# A minibinder on the sheet edge of an acyl-CoA thioesterase

The starting design is a minibinder of 92 residues that lays its first strand alongside a β-strand of the target, an acyl-CoA thioesterase from Actinomycetes.

Target sequence: MTSQVSQPTQRAEKLTFPVPIRWSDQDANGHVNNARILTLVEEGRIQAGYRWWGANPDESSPRVVRAMSVDYRNAVHYGPETTIDVWISRIGTTSYTVSQELFQQGRSCVSAEVVIVILDRDTRQPLALPESIRETLHANLFSDQTPQN

Starting design: QKKDDDDDDYPSGRQFILTFYDEDGDEFELVFTVYGGYVTILGSHVDFPNLFDYIINFLEENGIDYDDEDEEIIKEFIREMEEYAEEYRRRR

In silico complex, binder last:
Amino acid sequence: MTSQVSQPTQRAEKLTFPVPIRWSDQDANGHVNNARILTLVEEGRIQAGYRWWGANPDESSPRVVRAMSVDYRNAVHYGPETTIDVWISRIGTTSYTVSQELFQQGRSCVSAEVVIVILDRDTRQPLALPESIRETLHANLFSDQTPQN
Amino acid sequence: QKKDDDDDDYPSGRQFILTFYDEDGDEFELVFTVYGGYVTILGSHVDFPNLFDYIINFLEENGIDYDDEDEEIIKEFIREMEEYAEEYRRRR
């Protein structure tokens, strides 16, 4: 049963970026190690931020990672083309979630859910998302995560 | 002994990370590995009923300020880890 559940989310497409892997990113097991994978995931978020907010995405109030979960599904290797998809998957009052998925050879290797909060520069407490940021987040919301009825 | 475990040496699974910053901007990162009835963090095994207090004690011992909103974020994060732990048990 398909449902027109909830808000008709704008069908924003996920952003996709190439993520170059260097030979030296591999560890002794022949895999790109998990610490390096986290830096590739971070690079994807940075590139998406430039698309969403321009060259200075942190100019008003700091955006920080508060919570992150990473699912390591398949090993990542040097050689094959590697890309990462990046999208907004949830918008809250003081936070939003960036979802990311890294692919090699058409295979999902890593997925990540990253909760970002915007902090008041002076108090360092979570700040309600400014309207302009909310508008950009909504324009890039991709929520076809099949929350079924 | 471990030849058939080469793919098992790949750190498959799910990693959970909380990050806090003190007034000086120093980063404090808590990395959790979730199993069916407990998590590991900072080299310790912590059962889920004790996890909230463990995290709060860590923040207080390190002089990291937190507020009610941080507590709610932590509680929700623990709930997500519990959900993953239940999923983990079903796969076994």
């Amino acid at each position: 049963m398909t449902s027109q559940v909830s808000q008709p989310t704008q069908r924003a497409e996920k952003l996709t970026f190439p993520v170059p892997i260097r030979w030296s990113d591999q560890d002794a097991n022949g895999h790109v190690n998990n610490a390096r994978i986290l830096t590739l995931v971070e690079e994807g978020r940075i590139q998406a931020g430039y698309r969403w907010w321009g060259a200075n995405p942190d100019e008003s109030s700091p955006r920080v990672v508060r919570a992150m979960s990473v699912d390591y599904r398949n090993a990542v290797h040097y050689g094959p083309e590697t890309t990462i998809d990046v999208w907004i998957s949830r918008i809250g009052t003081t936070s939003y979630t960036v979802s990311q998925e890294l692919f090699q050879q058409g295979r999902s290797c890593v997925s990540a859910e990253v909760v970002i909060v915007i902090l008041d520069r002076d108090t360092r407490q979570p700040l309600a998302l400014p309207e302009s940021i909310r508008e950009t987040l909504h324009a890039n919301l991709f929520s076809d995560q099949t929350p079924q009825n | 002994q471990k030849k058939d475990d080469d793919d098992d040496d790949y750190p498959s699974g799910r990693q959970f990370i909380l990050t806090f910053y003190d007034e000086d901007g120093d980063e404090f990162e808590l990395v959790f590995t979730v199993y069916g009835g407990y998590v590991t963090i900072l080299g310790s095994h912590v059962d889920f009923p004790n996890l909230f207090d463990y995290i709060i004690n860590f923040l207080e011992e390190n002089g990291i300020d937190y507020d009610d909103e941080d507590e709610e974020i932590i509680k929700e994060f623990i709930r997500e880890m519990e959900e993953y732990a239940e999923e983990y048990r079903r796969r076994r």

Every structure and effect on binding described here is computed by a predictive model, and none is measured.

Binder residues G13, Q15, I17 and T19 form backbone hydrogen bonds with the target's Y72, V70, M68 and R66, respectively, in an antiparallel pairing. Just ahead of the strand, the binder's Y10 rests among target residues H31, Y72, N74 and A75. The binder's second helix also meets the target strand, placing F77 against A67 and M68, and D70 in a salt bridge with R66. Each mutant carries one or more swaps in the binder and is built from, and compared with, the best design so far.

## The paired strand and the loop before it

P11I replaces a loop proline that only grazes the target's N34 and Y72. Predicted binding is essentially unchanged, and the proline stays. The isoleucine finds no lasting partner. Nearby, binder S12 gains contact with target R73 while binder Y10 loses a hydrogen bond to the backbone of target N74, changes that may offset each other.

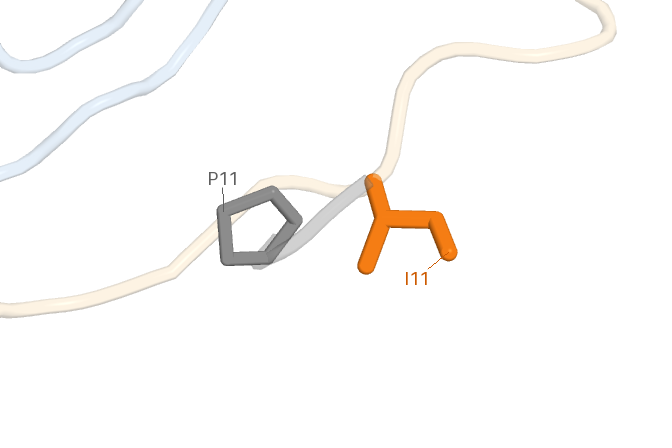
P11I, with the old binder laid onto the new pose, the old side chain in gray and the new in orange; target residues, blue in other close-ups, are too distant to appear. The close-ups each come from a single predicted structure, whose polar contacts are dashed; the text counts only contacts that most of the models share.

L18D puts an aspartate in place of the strand leucine that lies against target A67. The mutant ranks far worse and is set aside. The model cannot place the binder with any certainty, so new contacts cannot be assigned. A charge beside a small nonpolar side chain is probably costly, and aspartate is also a poor strand former.

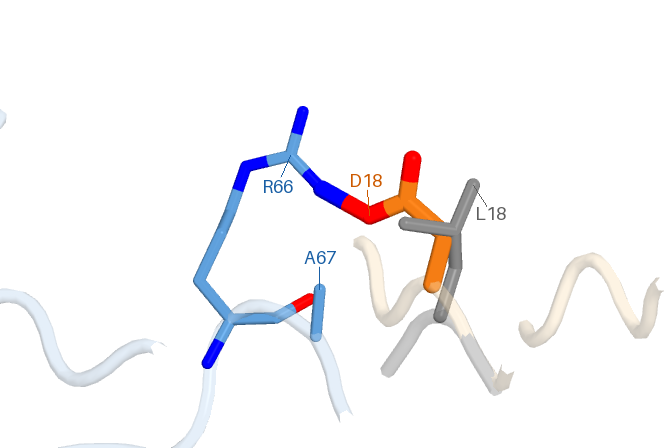
The L18D swap beside target R66 and A67.

In the binder strand, R14 hydrogen-bonds to target S69 and leans on both S69 and D71. The swap R14M is predicted to strengthen binding and is carried forward. Methionine lies against the target's V70 and D71, while binder Y10 trades its hydrogen bond to target N74 for one to N34. A flexible, uncharged chain may cover this surface at less cost than an arginine that must shed water.

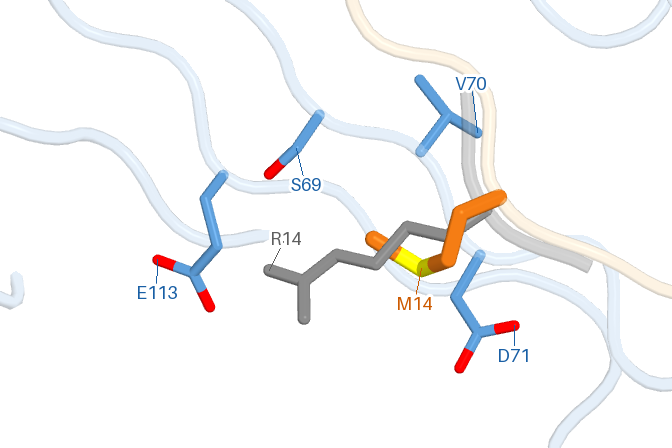
R14M with target residues S69, V70, D71 and E113.

T19N alters a strand threonine that is held to target R66 through its backbone. The calculation disfavors it, and threonine is retained. Asparagine keeps those bonds and adds one to the backbone of target V65, so the contacts do not explain the result. One possibility is that β-branched threonine supports the extended conformation better.

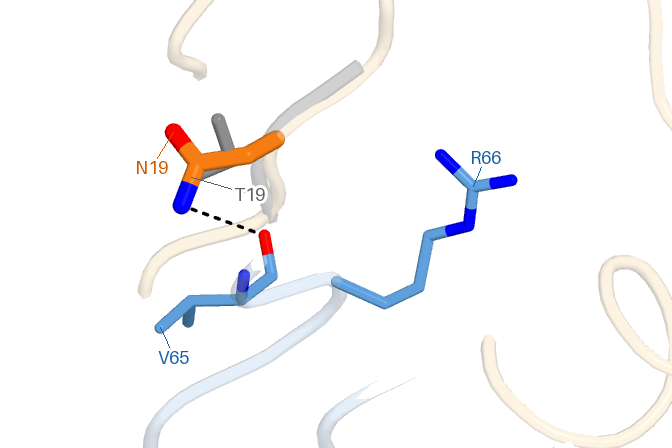
T19N next to target V65 and R66.

The double mutant D7E/F16V changes a loop aspartate, which at this stage touches and hydrogen-bonds to target H31, and a strand phenylalanine resting on target S69. It ranks better, and both swaps enter the best design so far. E7 forms a hydrogen bond with target H77 and a salt bridge with R107, while V16 still meets S69. In the binder helix, F77 gains the target's S69 and V115, and Y84 reaches D71. Binder M14 loosens from target V70 and D71, and binder I73 leaves R66. The smaller valine may let the helix settle differently, although this mutant alone cannot apportion the credit.

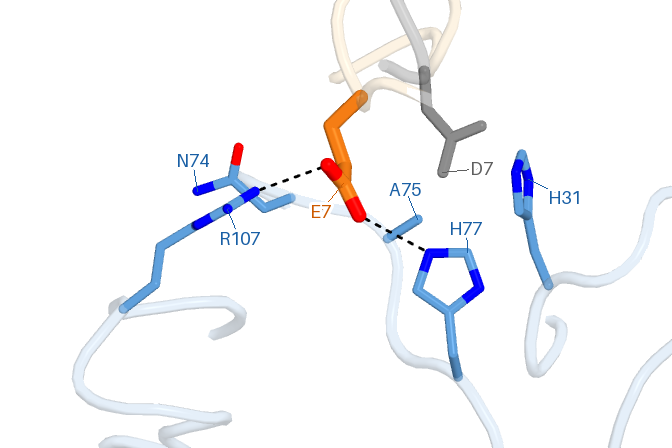
D7E among target residues H31, N74, A75, H77 and R107.

F20M exchanges the strand phenylalanine that lies along target R66. Predicted binding is reduced, so the swap is dropped. Methionine still touches R66, but binder T19 loses one of its bonds to that arginine, and binder Y10 and S12 lose contact with target R73. A flat, rigid ring plausibly steadies the arginine better than a flexible chain does.

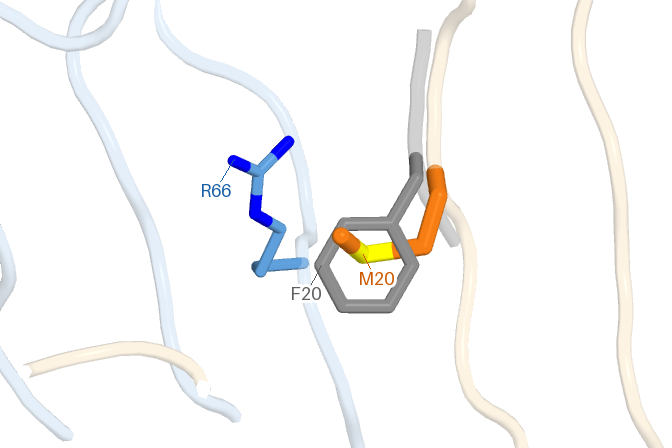
F20M alongside target R66.

## The second helix and the contacts around the strand

In the best design so far, binder E69 of the second helix forms a salt bridge with target R90 and hydrogen-bonds to the backbone of T93 and T94 and the side chains of T94 and S95. Shortening it by E69D leaves the ranking about the same, and glutamate stays. Aspartate keeps only a hydrogen bond to T94. Elsewhere, binder I73 regains target R66, and binder S12 switches from touching target R73 to bonding with its backbone. The full polar network therefore seems dispensable.

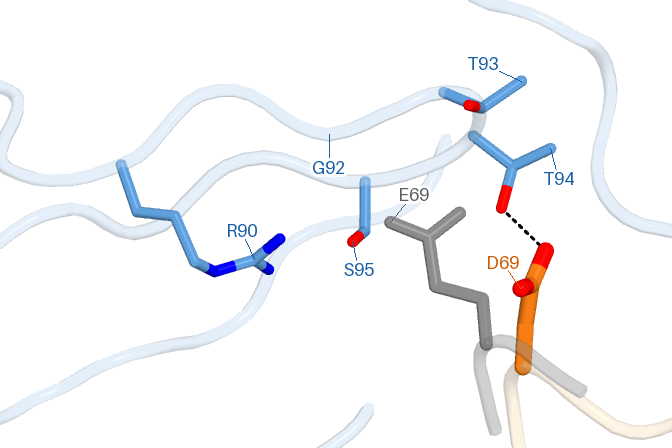
E69D with target R90, G92, T93, T94 and S95.

E7D restores the original loop aspartate in place of the glutamate that reaches target H77 and R107. The calculation shows no clear preference, and E7 remains. Aspartate only brushes the target's H31 and H77, and a few contacts lapse elsewhere, including that of binder Y84 with target D71. Since this reversal costs so little, the gain from D7E/F16V probably comes mainly from the valine.

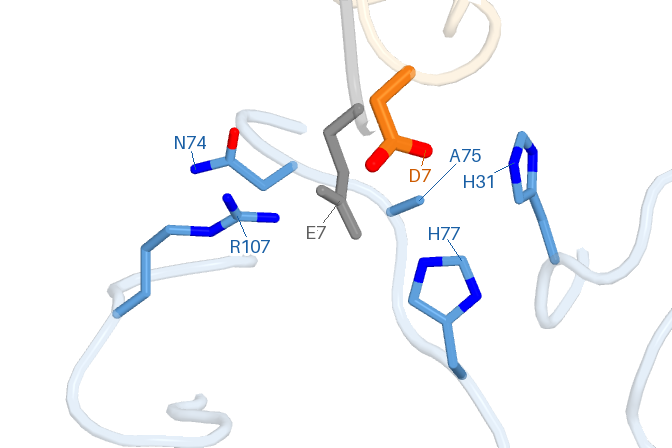
E7D near target H31, N74, A75, H77 and R107.

M14Q substitutes an amide for the strand methionine, which by now makes only glancing contact with target V70 and D71. By the model, this mutant is less likely to bind, and it is not kept. Glutamine hydrogen-bonds to D71, while binder S12 loses target R73 and binder E69 loses the backbone of target T93. Arginine and glutamine both offer hydrogen bonds here and both trail methionine, which suggests a preference for a nonpolar side chain.

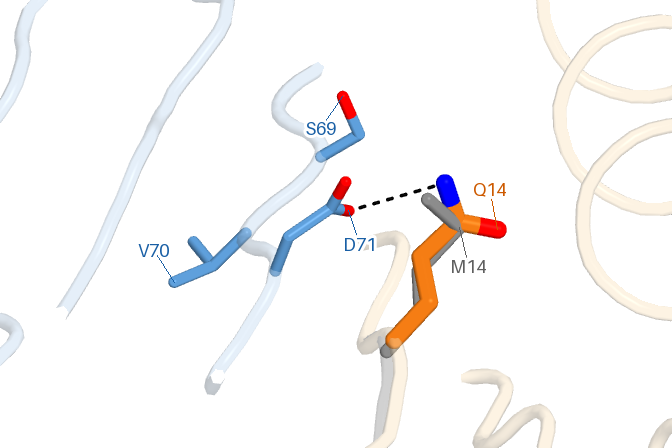
M14Q beside target S69, V70 and D71.

E69W brings a bulky ring to the helix position that engages target R90, T93, T94 and S95. Predicted binding falls sharply, and the swap is rejected. The binder shifts, leaving tryptophan in faint contact with target N29, and binder S12, Y21 and I73 part from the target's R73, V64 and V115, respectively. Because aspartate gives up most of the same bonds without penalty, bulk or the loss of the acid is the likelier cause.

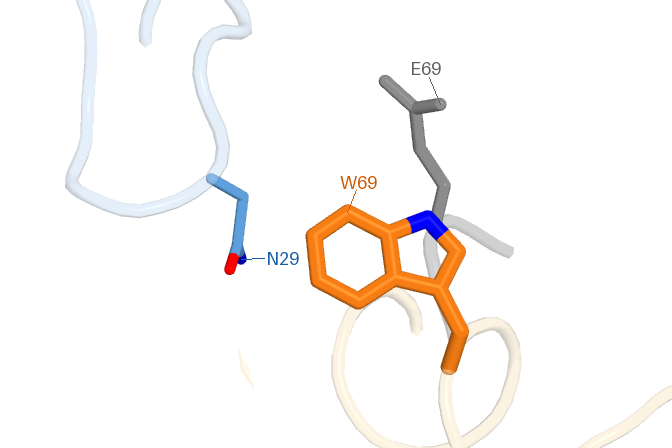
E69W near target N29, with the old binder laid onto the new pose.

V16F/I73S returns phenylalanine to the strand position over target S69 and puts serine in place of the helix isoleucine that touches target V115. The pair ranks far worse, and neither swap is adopted. In a displaced pose, F16 still meets S69, but S73 scarcely reaches target R66. Binder F20 loses R66 and binder T19 loses a bond to it, although binder I17 gains target M68. Crowding at the strand and lost nonpolar contact at the helix may both contribute, and their shares cannot be separated.

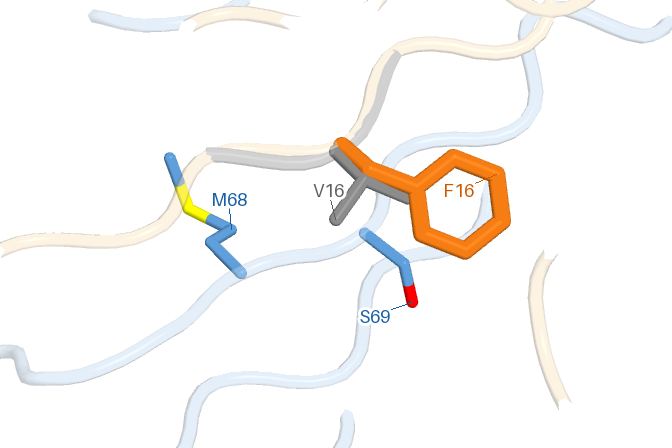
V16F with target M68 and S69.

## Along the strand and its flanks

L18V keeps the strand position over target A67 nonpolar but shortens its side chain. It is predicted to weaken binding, so leucine stays. Valine only skims the target's R66 and A67. Binder I17 gains target M68, but binder S12 loses target R73 and binder E69 loses its salt bridge to R90. Taken with L18D, this suggests that the position needs reach as well as hydrophobicity.

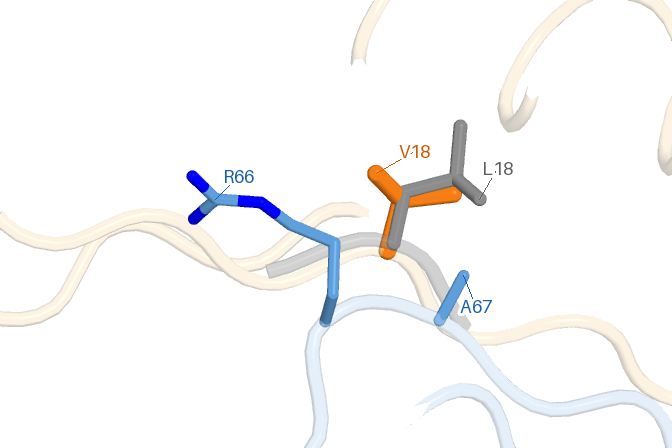
L18V next to target R66 and A67.

G13M adds a side chain where the binder strand meets target Y72 through backbone hydrogen bonding alone. The calculation favors this mutant, which becomes the best design so far. Methionine preserves the backbone pairing and also lies against the tyrosine, with no other contacts changing. The added nonpolar contact is the likely benefit, and replacing a flexible glycine may also steady the strand.

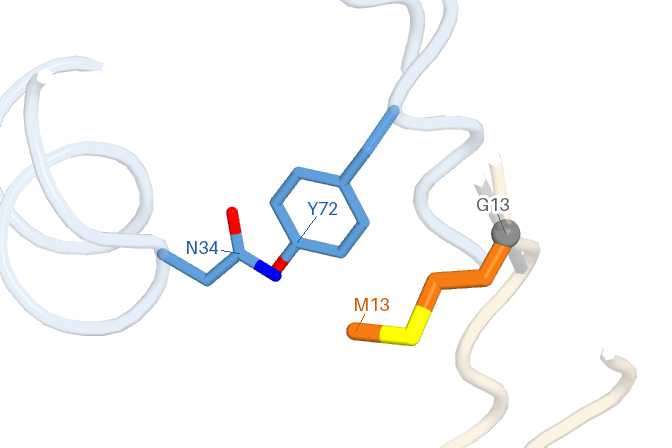
G13M with target N34 and Y72.

D5S changes a residue of the binder's opening loop that has no persistent contact with the target. The ranking hardly moves, and aspartate is kept. Serine is equally unattached, as expected of a position outside the interface. Binder Y10 loses target H31, and binder E80 moves away from the like charge of target E113, with no evident net effect.

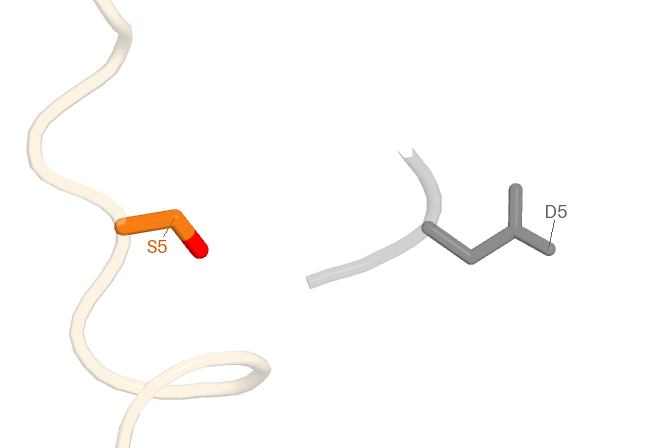
D5S, with the old binder laid onto the new pose and no target residue near enough to draw.

Y21E/F77M replaces two aromatic residues: the strand tyrosine against target V64 and L119, and the helix phenylalanine covering target A67, M68, S69 and V115. Predicted binding is about the same, and the pair is not carried forward. E21 forms a salt bridge with target R124, M77 retains only A67, and binder I73 picks up target R66. The new contacts may compensate for the lost ones, or each swap may simply be tolerated.

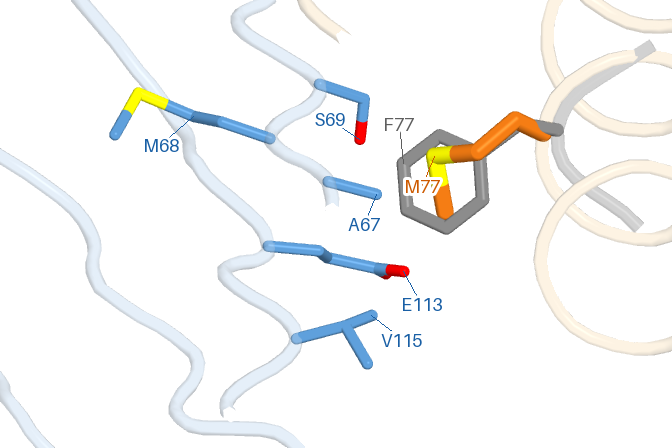
F77M, from the double mutant, among target A67, M68, S69, E113 and V115.

Y10R/T19W alters the loop tyrosine nestled among target H31, Y72, R73, N74 and A75, together with the strand threonine paired with target R66. This mutant ranks worse and is discarded. Arginine makes only a hydrogen bond to N74. Tryptophan keeps the backbone bonds and spreads over target V65, A67 and M68, while binder Y21 loses target L119. Losing the tyrosine's broad contact is a plausible cause, but tryptophan could also be responsible.

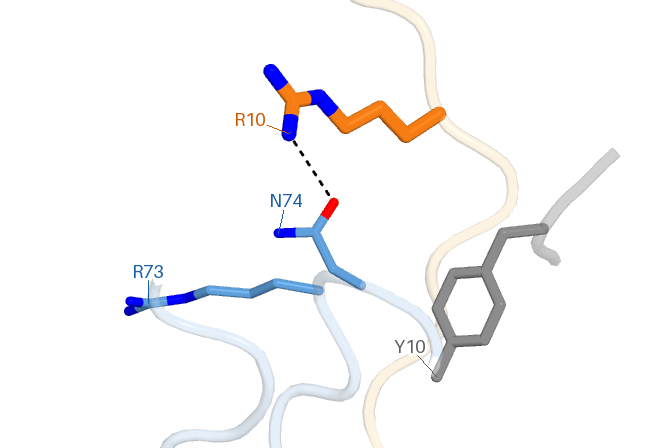
Y10R beside target R73 and N74, with the old binder laid onto the new pose.

F77M on its own removes the helix ring from target A67, M68, S69 and V115 while leaving binder Y21 intact. It ranks about level with the best design so far, so phenylalanine stays. Methionine again touches only A67, while binder I73 gains target R66 and binder Q15 settles against target Y72. The ring thus appears replaceable without help from the E21 salt bridge, which implies that Y21E is also close to neutral.

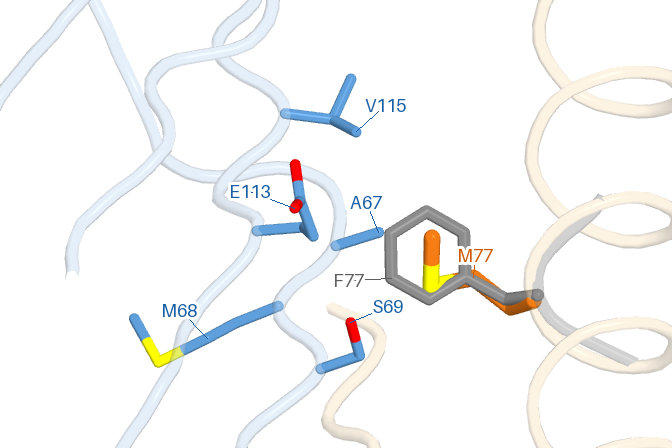
The single swap F77M with target A67, M68, S69, E113 and V115.

## The interface as a whole

The best design overall is D7E/G13M/R14M/F16V. It ranks far better than the starting design, and its interface is predicted with confidence.

Final design: QKKDDDEDDYPSMMQVILTFYDEDGDEFELVFTVYGGYVTILGSHVDFPNLFDYIINFLEENGIDYDDEDEEIIKEFIREMEEYAEEYRRRR

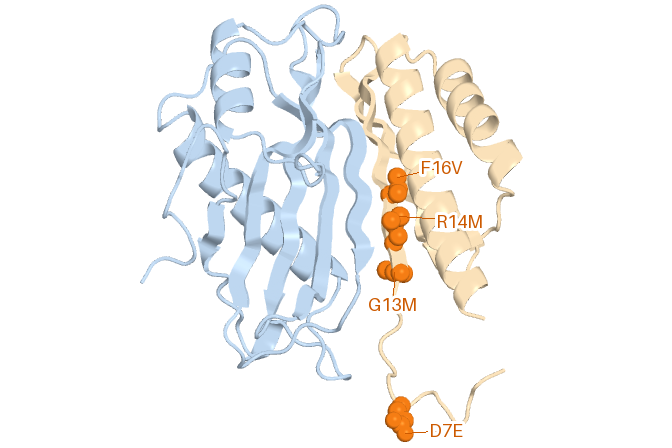
The final complex, with the target in pale blue, the binder in pale orange and the side chains that differ from the start as orange spheres.

The predictions favor a binder whose positions 13, 15, 17 and 19 pair through the backbone with the target strand from Y72 to R66, supported by nonpolar side chains of suitable size. These are methionine at 13 against target Y72, methionine at 14 near V70 and D71, leucine at 18 over A67 and phenylalanine at 20 along R66. A compact valine appears to suit position 16, over target S69. Threonine is preferred to asparagine at 19, and tyrosine at 10 seems worth keeping, though it is replaced only in a double mutant.

On the binder's second helix, the calculation accepts either acid at 69 beside target T94, and either phenylalanine or methionine at 77 over target A67. Isoleucine at 73, against target V115, is the cautious choice. Binder positions 5, 7, 11 and 21 appear tolerant of the swaps tried. The predictions argue most strongly against aspartate at 18, tryptophan at 69, and phenylalanine at 16 combined with serine at 73. They also discourage trading a well-suited strand residue for an extra hydrogen bond, since the amides at 14 and 19 each gain one and still rank worse.